Designing a nanobody against the toxin RelE

RelE is the toxin of a bacterial toxin-antitoxin pair. The site considered here is largely helical, with neighbouring strand and loop residues, and it mixes nonpolar side chains with charged ones.

Target sequence: MEFIETPTFTRLILELLTDDEYRELQNLLIEDPERGEIIKGGGGIRKVRYALPGRGKSGGIRVIYYLVAKESQILMLLAYPKSRKDNLTDRETAILRSIVKEL

Starting nanobody sequence: QVQLQESGGGLVQAGGSLRLSCAASERSIESLSVGWFRQAPGREREFLAQILALADDTYYAESVKDRTTISRDNAKNTVYLEMNNLNADDTGIYFCAAQLFPKRGPIDEYDYWGQGTQVTVSS

Predicted complex (target, then binder):
């Protein structure tokens, strides 16, 4: 399984997770690449939550990714803390859909 | 293909401000991470600021962070760089650049570059 990060994801994840936490997230996705729920209207993008129990009441993040099953690749698209937003907007979803359709 | 056009350069007095524009064509600015760079004569190109695609997060070079703002106007498909309290060391050619989203490769590599706009700070 290969993880491919967008520049946006790389910048965001460095601020959100330690290296060990990110490694744990990657292992969860290796175990079950379809763990994240399909985002309606996103063209196959998924949202997975990663909990951070040692970081207080706002300790989770959401990760948006796309599984390229035939290539055994996971495209890491976006990450944000749970406290920042609950769901992507329709506009954000449409932009991500257009991006993954160009793959 | 993305085309980028800088504007707003020129002669500025020391202590003054600049506001540069980077207009994009062929693709929505929302799907691009856009950075600003500058190059003084005889020096290597220097990173100034970046605004991320989709996230609106901004990043600044330490040397300019206290007096610099990058912003995006989706309706005009344009990214702006504002810098205050200019001095002679700010003289140079200013470039905007874009990374496609998604992109494979190093996070500091940009795919498309504008032609540049000259900024000259006089004392």
């Amino acid at each position: 399984m290969e993880f491919i990060e967008t520049p946006t994801f790389t910048r965001l994840i460095l601020e959100l997770l330690t290296d060990d936490e990110y490694r744990e997230l990657q292992n969860l996705l290796i175990e079950d690449p379809e763990r994240g729920e399909i985002i309606k209207g996103g063209g196959g993008i998924r949202k997975v939550r990663y909990a951070l129990p040692g970081r207080g009441k706002s300790g989770g993040i959401r990760v948006i990714y796309y599984l390229v099953a035939k290539e055994s690749q996971i495209l890491m698209l976006l990450a944000y803390p749970k406290s920042r937003k609950d769901n992507l907007t329709d506009r954000e979803t449409a932009i991500l859909r257009s991006i993954v359709k160009e793959l | 293909q993305v085309q980028l056009q800088e504007s707003g350069g020129g002669l500025v007095q020391a202590g003054g401000s600049l506001r540069l524009s980077c207009a994009a064509s062929e693709r929505s600015i929302e799907s691009l991470s856009v950075g600003w760079f500058r190059q003084a004569p005889g020096r290597e190109r220097e990173f100034l600021a970046q605004i991320l695609a989709l996230a609106d997060d901004t990043y600044y070079a330490e040397s300019v962070k206290d007096r610099t703002t990058i912003s995006r106007d989706n309706a005009k498909n344009t990214v702006y760089l504002e810098m205050n309290n200019l001095n002679a060391d700010d003289t140079g050619i200013y470039f905007c650049a874009a990374q496609l989203f998604p992109k494979r490769g190093p996070i500091d590599e940009y795919d498309y570059w504008g032609q540049g706009t000259q900024v000259t700070v006089s004392s």

Residues are numbered sequentially along each chain, not by an antibody scheme. Every structure and every effect on binding described here comes from computation, not experiment.

The starting nanobody touches RelE with all three binding loops. In CDR1, E30 forms a salt bridge with target R91. In CDR2, L52 lies against target T8, R11 and L12, and L54 against I95 and L96. In CDR3, F101 rests on target T6, T8, L77 and I99. Substitutions are always in the nanobody, and each variant is built on, and compared with, the best design so far.

What happens with L52P + A55V, both in CDR2?

Prediction: The pair is predicted to impair binding severely. Before the change, both positions touch target L12, with L52 also covering T8 and R11. Afterwards the model cannot place the nanobody reliably. Proline may distort the loop as well as remove the leucine's surface, but its effect cannot be separated from the valine's.

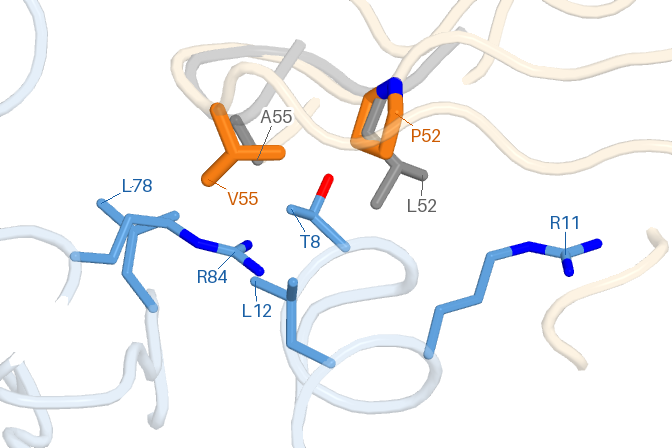
L52P + A55V near target T8, R11 and L12, with old side chains in gray, new ones in orange and target residues in blue. The close-ups each come from a single predicted structure, whose polar contacts are dashed; only those that persist from model to model count as bonds in the text.

How does P102L + I107L, in CDR3, compare?

Prediction: This variant comes out ahead in the prediction and becomes the best design so far. P102 lay against target L75 and L103. In a shifted pose, L102 meets target P7 and T10 and forms a backbone-to-backbone hydrogen bond with E5, while position 107 leaves T10. Unlike proline, leucine has a backbone NH to donate, which may help, though either substitution could contribute.

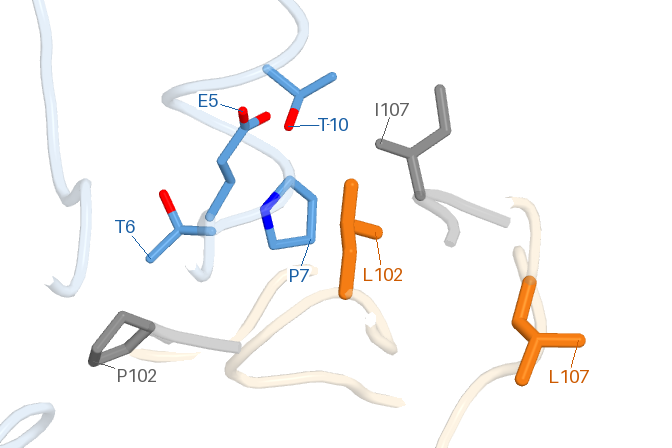
P102L + I107L near target E5, P7 and T10, with the old binder laid onto the new pose.

What does L54E + Y59W do in CDR2?

Prediction: The variant is predicted to bind far more weakly. L54 sat on target I95 and L96, and Y59 on target R11, but now no dependable pose emerges. A glutamate may be ill suited to that nonpolar patch, close to the acidic target E92. The larger tryptophan could also be responsible.

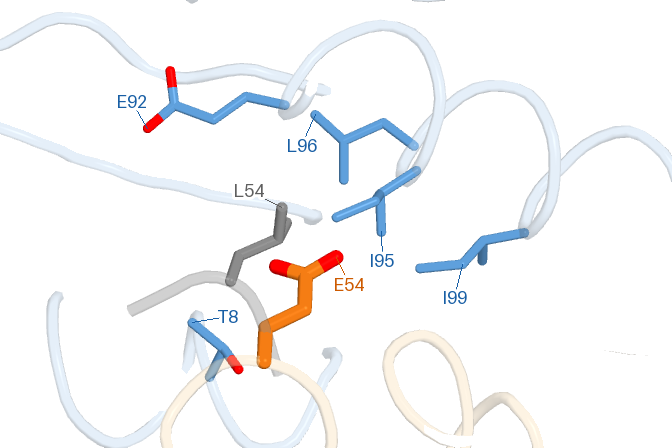
L54E beside target E92, I95 and L96.

What is the effect of A53L, in the middle of CDR2?

Prediction: It is predicted to be very harmful. The backbone of A53 forms a hydrogen bond with target T8. With leucine that bond disappears, the pose moves, and the new side chain only grazes target T8 and I99. The added bulk probably prevents the loop from approaching as it did.

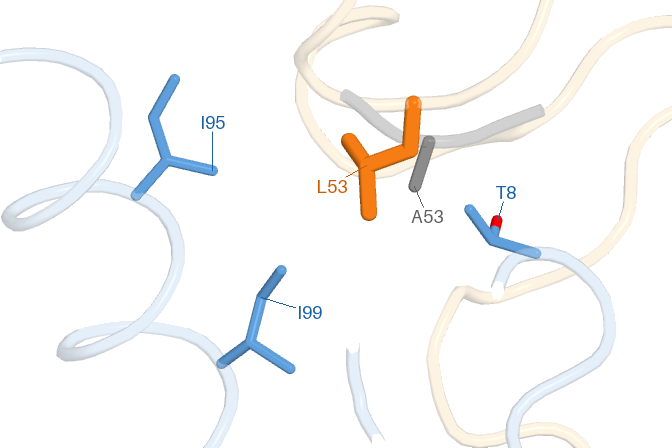
A53L beside target T8, I95 and I99.

And A53V, at the same position?

Prediction: Valine is predicted to impair binding, though less than leucine. The backbone hydrogen bond to target T8 is again lost, and V53 finds no lasting contact. As the pose shifts, neighbouring L52 leaves target P7 and T8 and gains L12. Even a short branched side chain seems hard to accommodate.

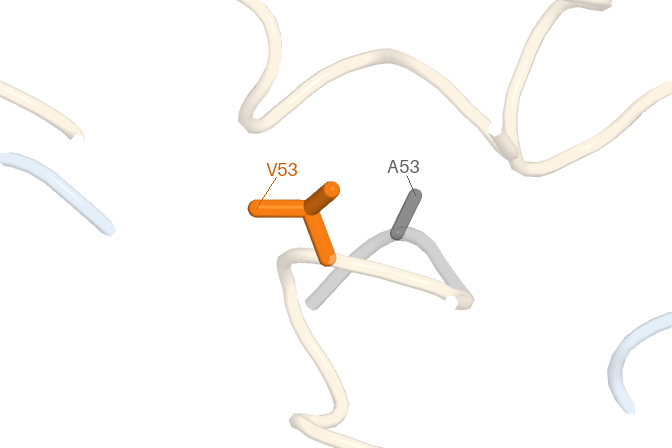
A53V, with the old binder laid onto the new pose and no target residue close enough to be drawn.

How does A53S fare?

Prediction: Serine is predicted to be harmless, with no clear gain, so alanine stays. S53 keeps the backbone hydrogen bond to target T8 and adds another through its hydroxyl. Small size appears to matter more here than the extra polar group.

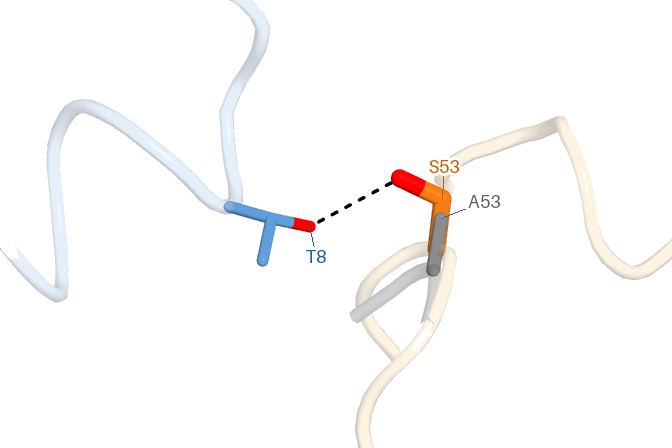
A53S beside target T8.

What about A53Y + Y59F?

Prediction: The pair comes out far behind in the prediction. Y53 leans on target T8 and I99 and hydrogen bonds to the backbone of L77, but the pose shifts and the backbone bond to T8 is gone. F59 keeps the contact with target R11 and adds E15. The result fits a preference for small residues at 53, although Y59F may share the cost.

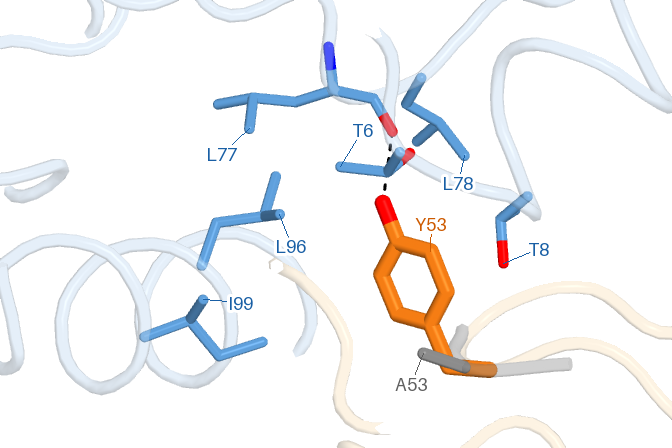
A53Y among target T8, L77, L78 and I99.

What follows from L54T, in CDR2?

Prediction: Predicted binding is about the same, and leucine is retained. L54 touched target I95 and L96, whereas T54 touches L78, E92 and I95 in an altered pose. Nanobody D57 gains a salt bridge with target R84, while R27 loses one with target E102. These exchanges may balance out, and a smaller neutral residue is evidently tolerated.

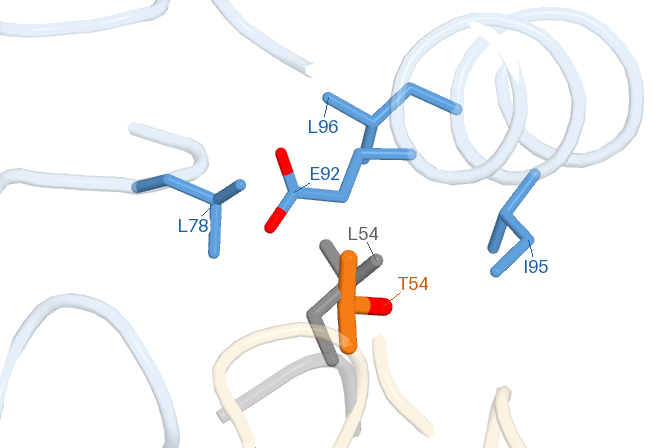
L54T among target L78, E92, I95 and L96.

How does F101L + L102P play out in CDR3?

Prediction: This variant is predicted to bind more weakly. The F101 ring spread across target I4, T6, L75, L77 and I99, whereas L101 merely brushes target P7 and E102. P102 touches target T6 but lacks the leucine's backbone bond to E5 and its contacts with P7 and T10. Either loss could account for the decline.

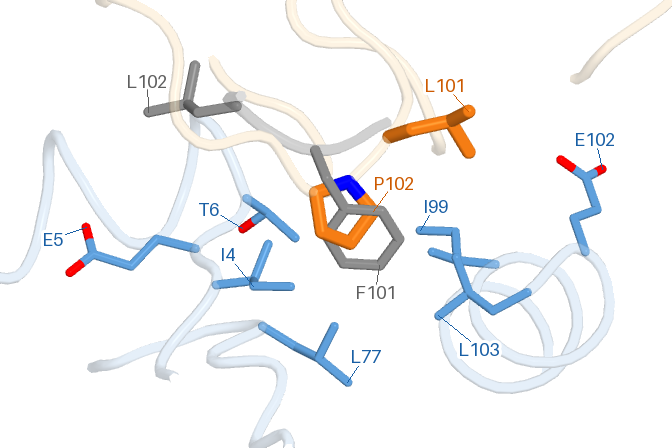
F101L + L102P near target I4, E5, T6, L77 and I99.

What does R27N, in CDR1, bring?

Prediction: It is predicted to improve binding and is carried forward. R27 formed a salt bridge with target E102 and a hydrogen bond to the backbone of S98, while N27 makes no persistent contact. The pose shifts, bringing nanobody E30 against target R91, L52 against L12 and L54 against L78. The benefit may come from this reseating, since the asparagine's own contacts do not explain it.

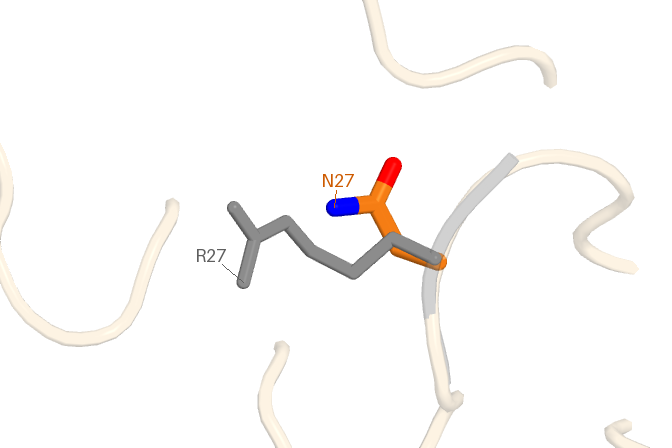
R27N, with the old binder laid onto the new pose and no target residue close enough to be drawn.

What does L102P do by itself?

Prediction: A large loss of binding is predicted. In the current pose, nanobody L102 rests on target I99, and proline gives this up for a faint touch on T6. Proline probably lacks the reach, and its ring may also constrain CDR3. This isolates a preference for leucine over proline in the present design.

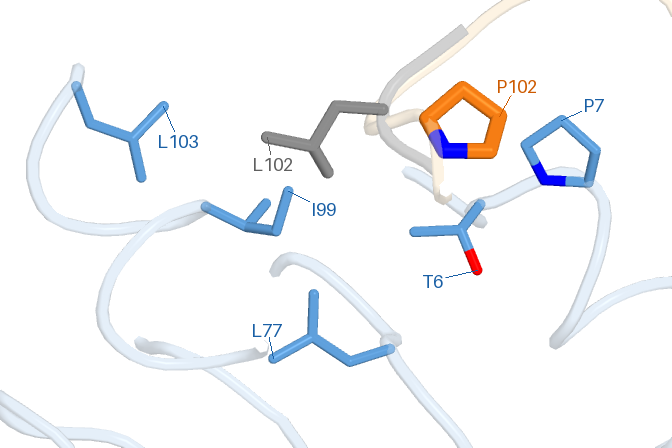
L102P near target T6, P7 and I99.

And how does L102N compare?

Prediction: Asparagine comes out behind in the prediction. It abandons target I99, instead touching P7 and forming hydrogen bonds with T10 and the backbone of E5. The pose changes, undoing the packing that E30, L52 and L54 gained with R27N. The new polar contacts apparently fail to repay those losses.

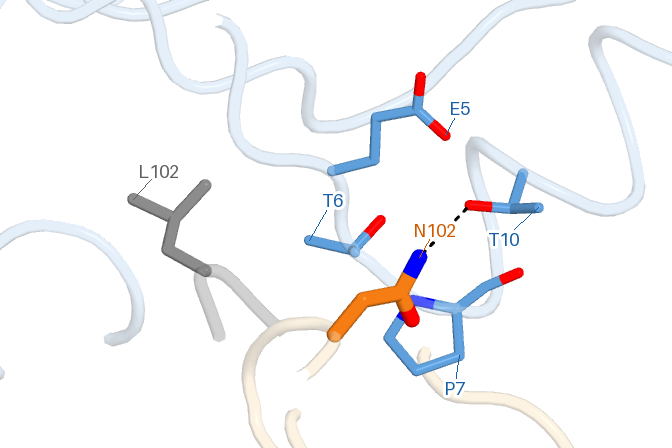
L102N near target E5, P7 and T10, with the old binder laid onto the new pose.

What is the result of E30Q + S31V, in CDR1?

Prediction: The pair is predicted to leave binding essentially unchanged and is not adopted. Q30 replaces the salt bridge to target R91 with a hydrogen bond and still lies against I95. V31, like serine, only skims target I95 and I99. A neutral polar partner for R91 seems sufficient, at least in this combination.

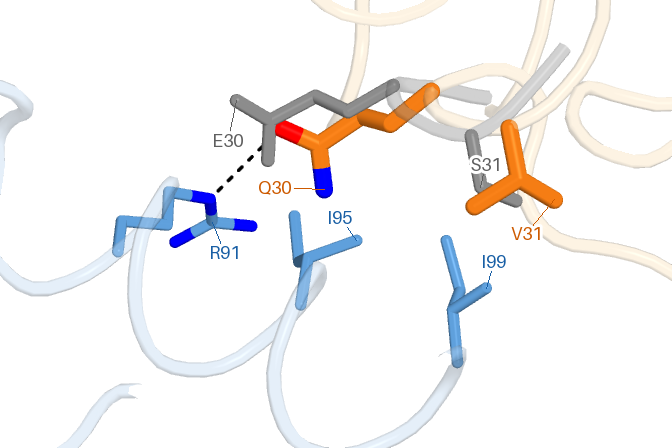
E30Q + S31V near target R91, I95 and I99.

How does L52R + A53G turn out in CDR2?

Prediction: The pair is predicted to weaken binding greatly. L52 covered target T8, R11 and L12 while A53 bonded to T8, and the variant has no trustworthy pose. Arginine would put a positive charge beside target R11, and glycine may loosen the loop. Neither explanation is tested alone.

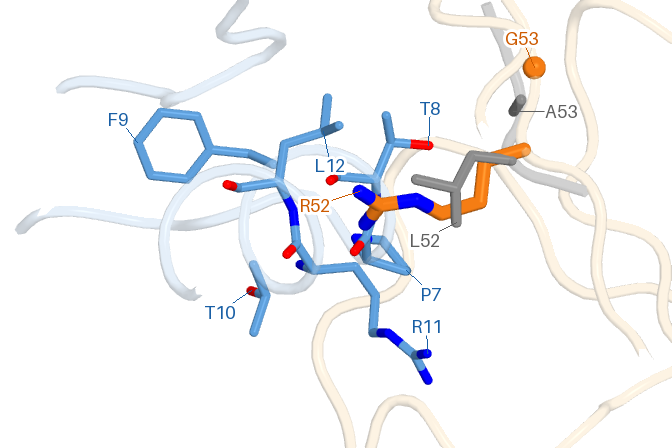
L52R + A53G near target T8, R11 and L12, with the variant laid onto the earlier design's pose.

What about Q99F, in CDR3?

Prediction: The variant is predicted to bind more tightly and becomes the best design so far. Nanobody Q99 hardly reached target P7, whereas F99 sits against it. Aromatic rings often pair well with proline rings, which plausibly explains the gain.

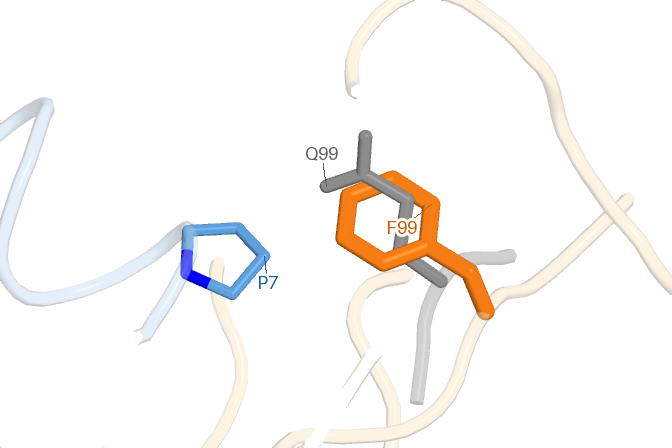
Q99F beside target P7.

What do S33Q + D57N, in CDR1 and CDR2, do together?

Prediction: The pair is predicted to be helpful, and both substitutions are kept. Position 33 trades a marginal contact with target T8 for one with P7. N57 stays against target L12, shedding both the aspartate's salt bridge with R84 and its like-charge encounter with E15. Nanobody Q50 also loses its hydrogen bond to target R11. Relief of repulsion may outweigh the lost bonds, but the credit cannot be assigned to one substitution.

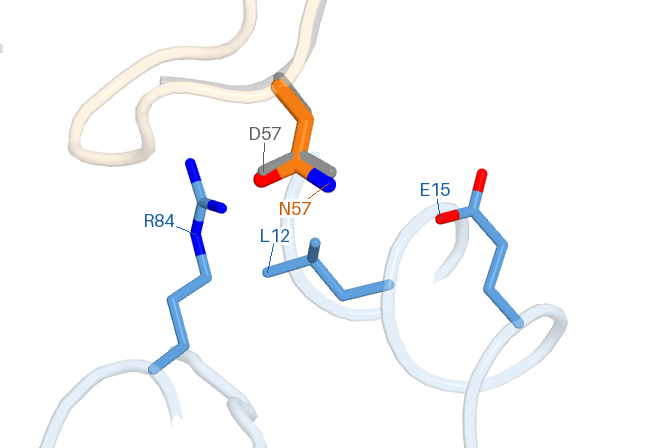
D57N among target L12, E15 and R84.

What is the effect of S31A, in CDR1?

Prediction: It is predicted to make little difference, so serine remains. Both residues have only slight contact with target I95 and I99. Nanobody N57 gains a hydrogen bond to target R84, without evident benefit. Position 31 appears to contribute little.

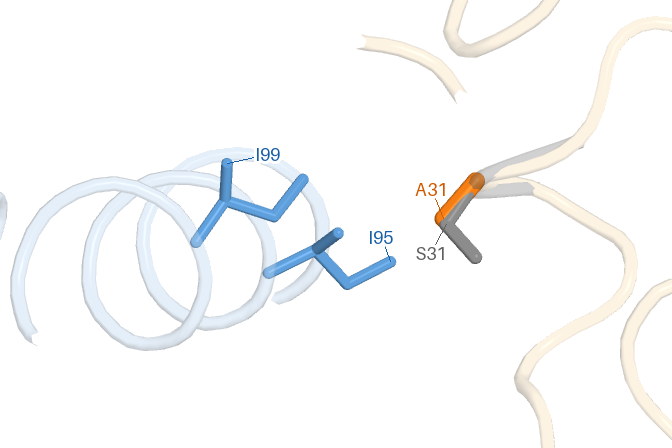
S31A near target I95 and I99.

How does R104K, in CDR3, fare?

Prediction: Lysine is predicted to be harmless but no better, and arginine stays. R104 lay against target I4, while K104 has no stable partner. Nanobody L102 picks up target L103, which may compensate, or the I4 contact may simply be minor.

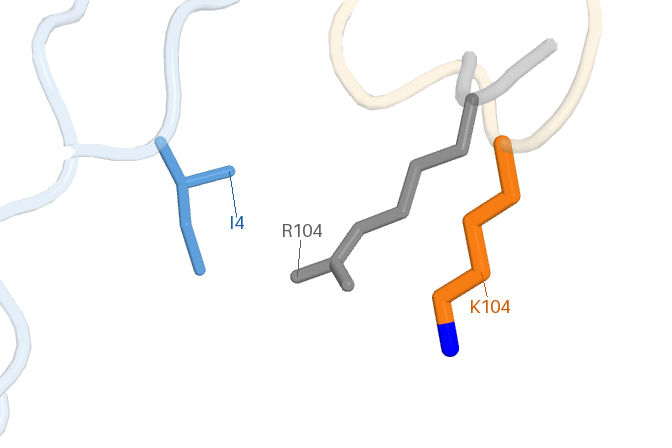
R104K beside target I4.

What happens with F101I, in CDR3?

Prediction: The variant comes out far behind in the prediction. F101 spans target T6, T8, L77, L78, L96 and I99, but isoleucine retains only T6 and I99. Being nonpolar is apparently not enough, and the site seems to need the breadth of the ring.

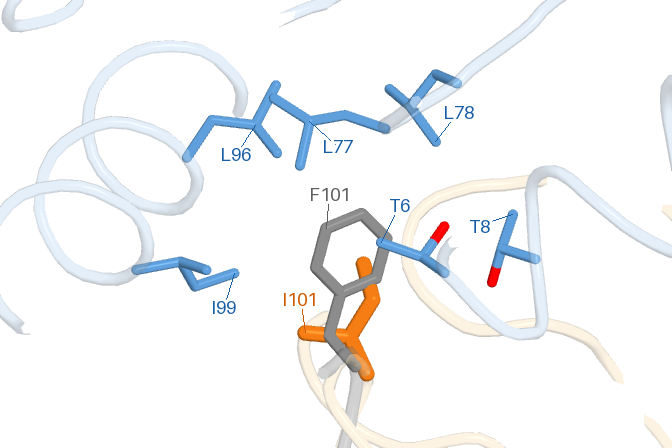
F101I among target T6, T8, L77, L78, L96 and I99.

The best design overall carries R27N + S33Q + D57N + Q99F + P102L + I107L. It is predicted to bind far more tightly than the starting nanobody, with a confidently modelled interface.

Final nanobody sequence: QVQLQESGGGLVQAGGSLRLSCAASENSIESLQVGWFRQAPGREREFLAQILALADNTYYAESVKDRTTISRDNAKNTVYLEMNNLNADDTGIYFCAAFLFLKRGPLDEYDYWGQGTQVTVSS

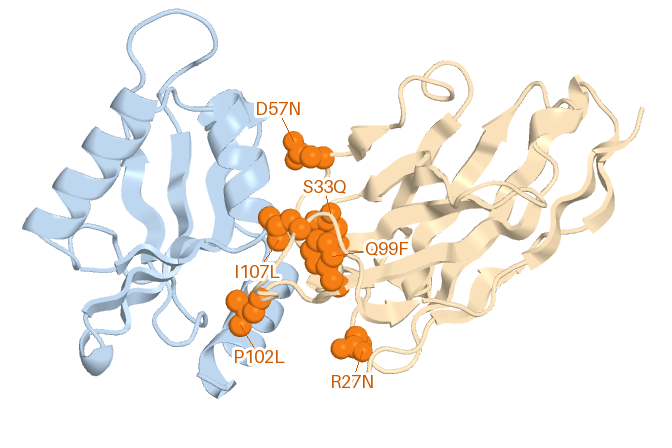
The final complex, with the target in pale blue, the binder in pale orange and side chains that differ from the start as orange spheres.

The predictions favor a binder anchored by CDR3. They prefer phenylalanine at 101 in the largely nonpolar patch around target L77, L78, L96 and I99, phenylalanine at 99 against target P7, and leucine at 102 against target I99. Smaller aliphatic residues at 101, and proline or asparagine at 102, are best avoided.

In CDR2, the predictions favor alanine or serine at 53, preserving the backbone hydrogen bond to target T8, and disfavor anything bulkier. L52 covers target T8, R11 and L12, Y59 meets R11 and E15, and position 54 accepts leucine or threonine beside I95. Proline or arginine at 52 and glutamate at 54 warrant caution, although each appears only in a paired substitution.

Around the edge, the predictions put little value on salt bridges. Glutamate or glutamine at 30 can serve target R91, asparagine is preferred to arginine at 27, and neutral N57 beside target E15 is favored together with Q33. Positions 31 and 104 tolerate the modest changes tried. Above all, the modelled target rewards well-fitted nonpolar contacts and a CDR2 backbone that can reach its T8.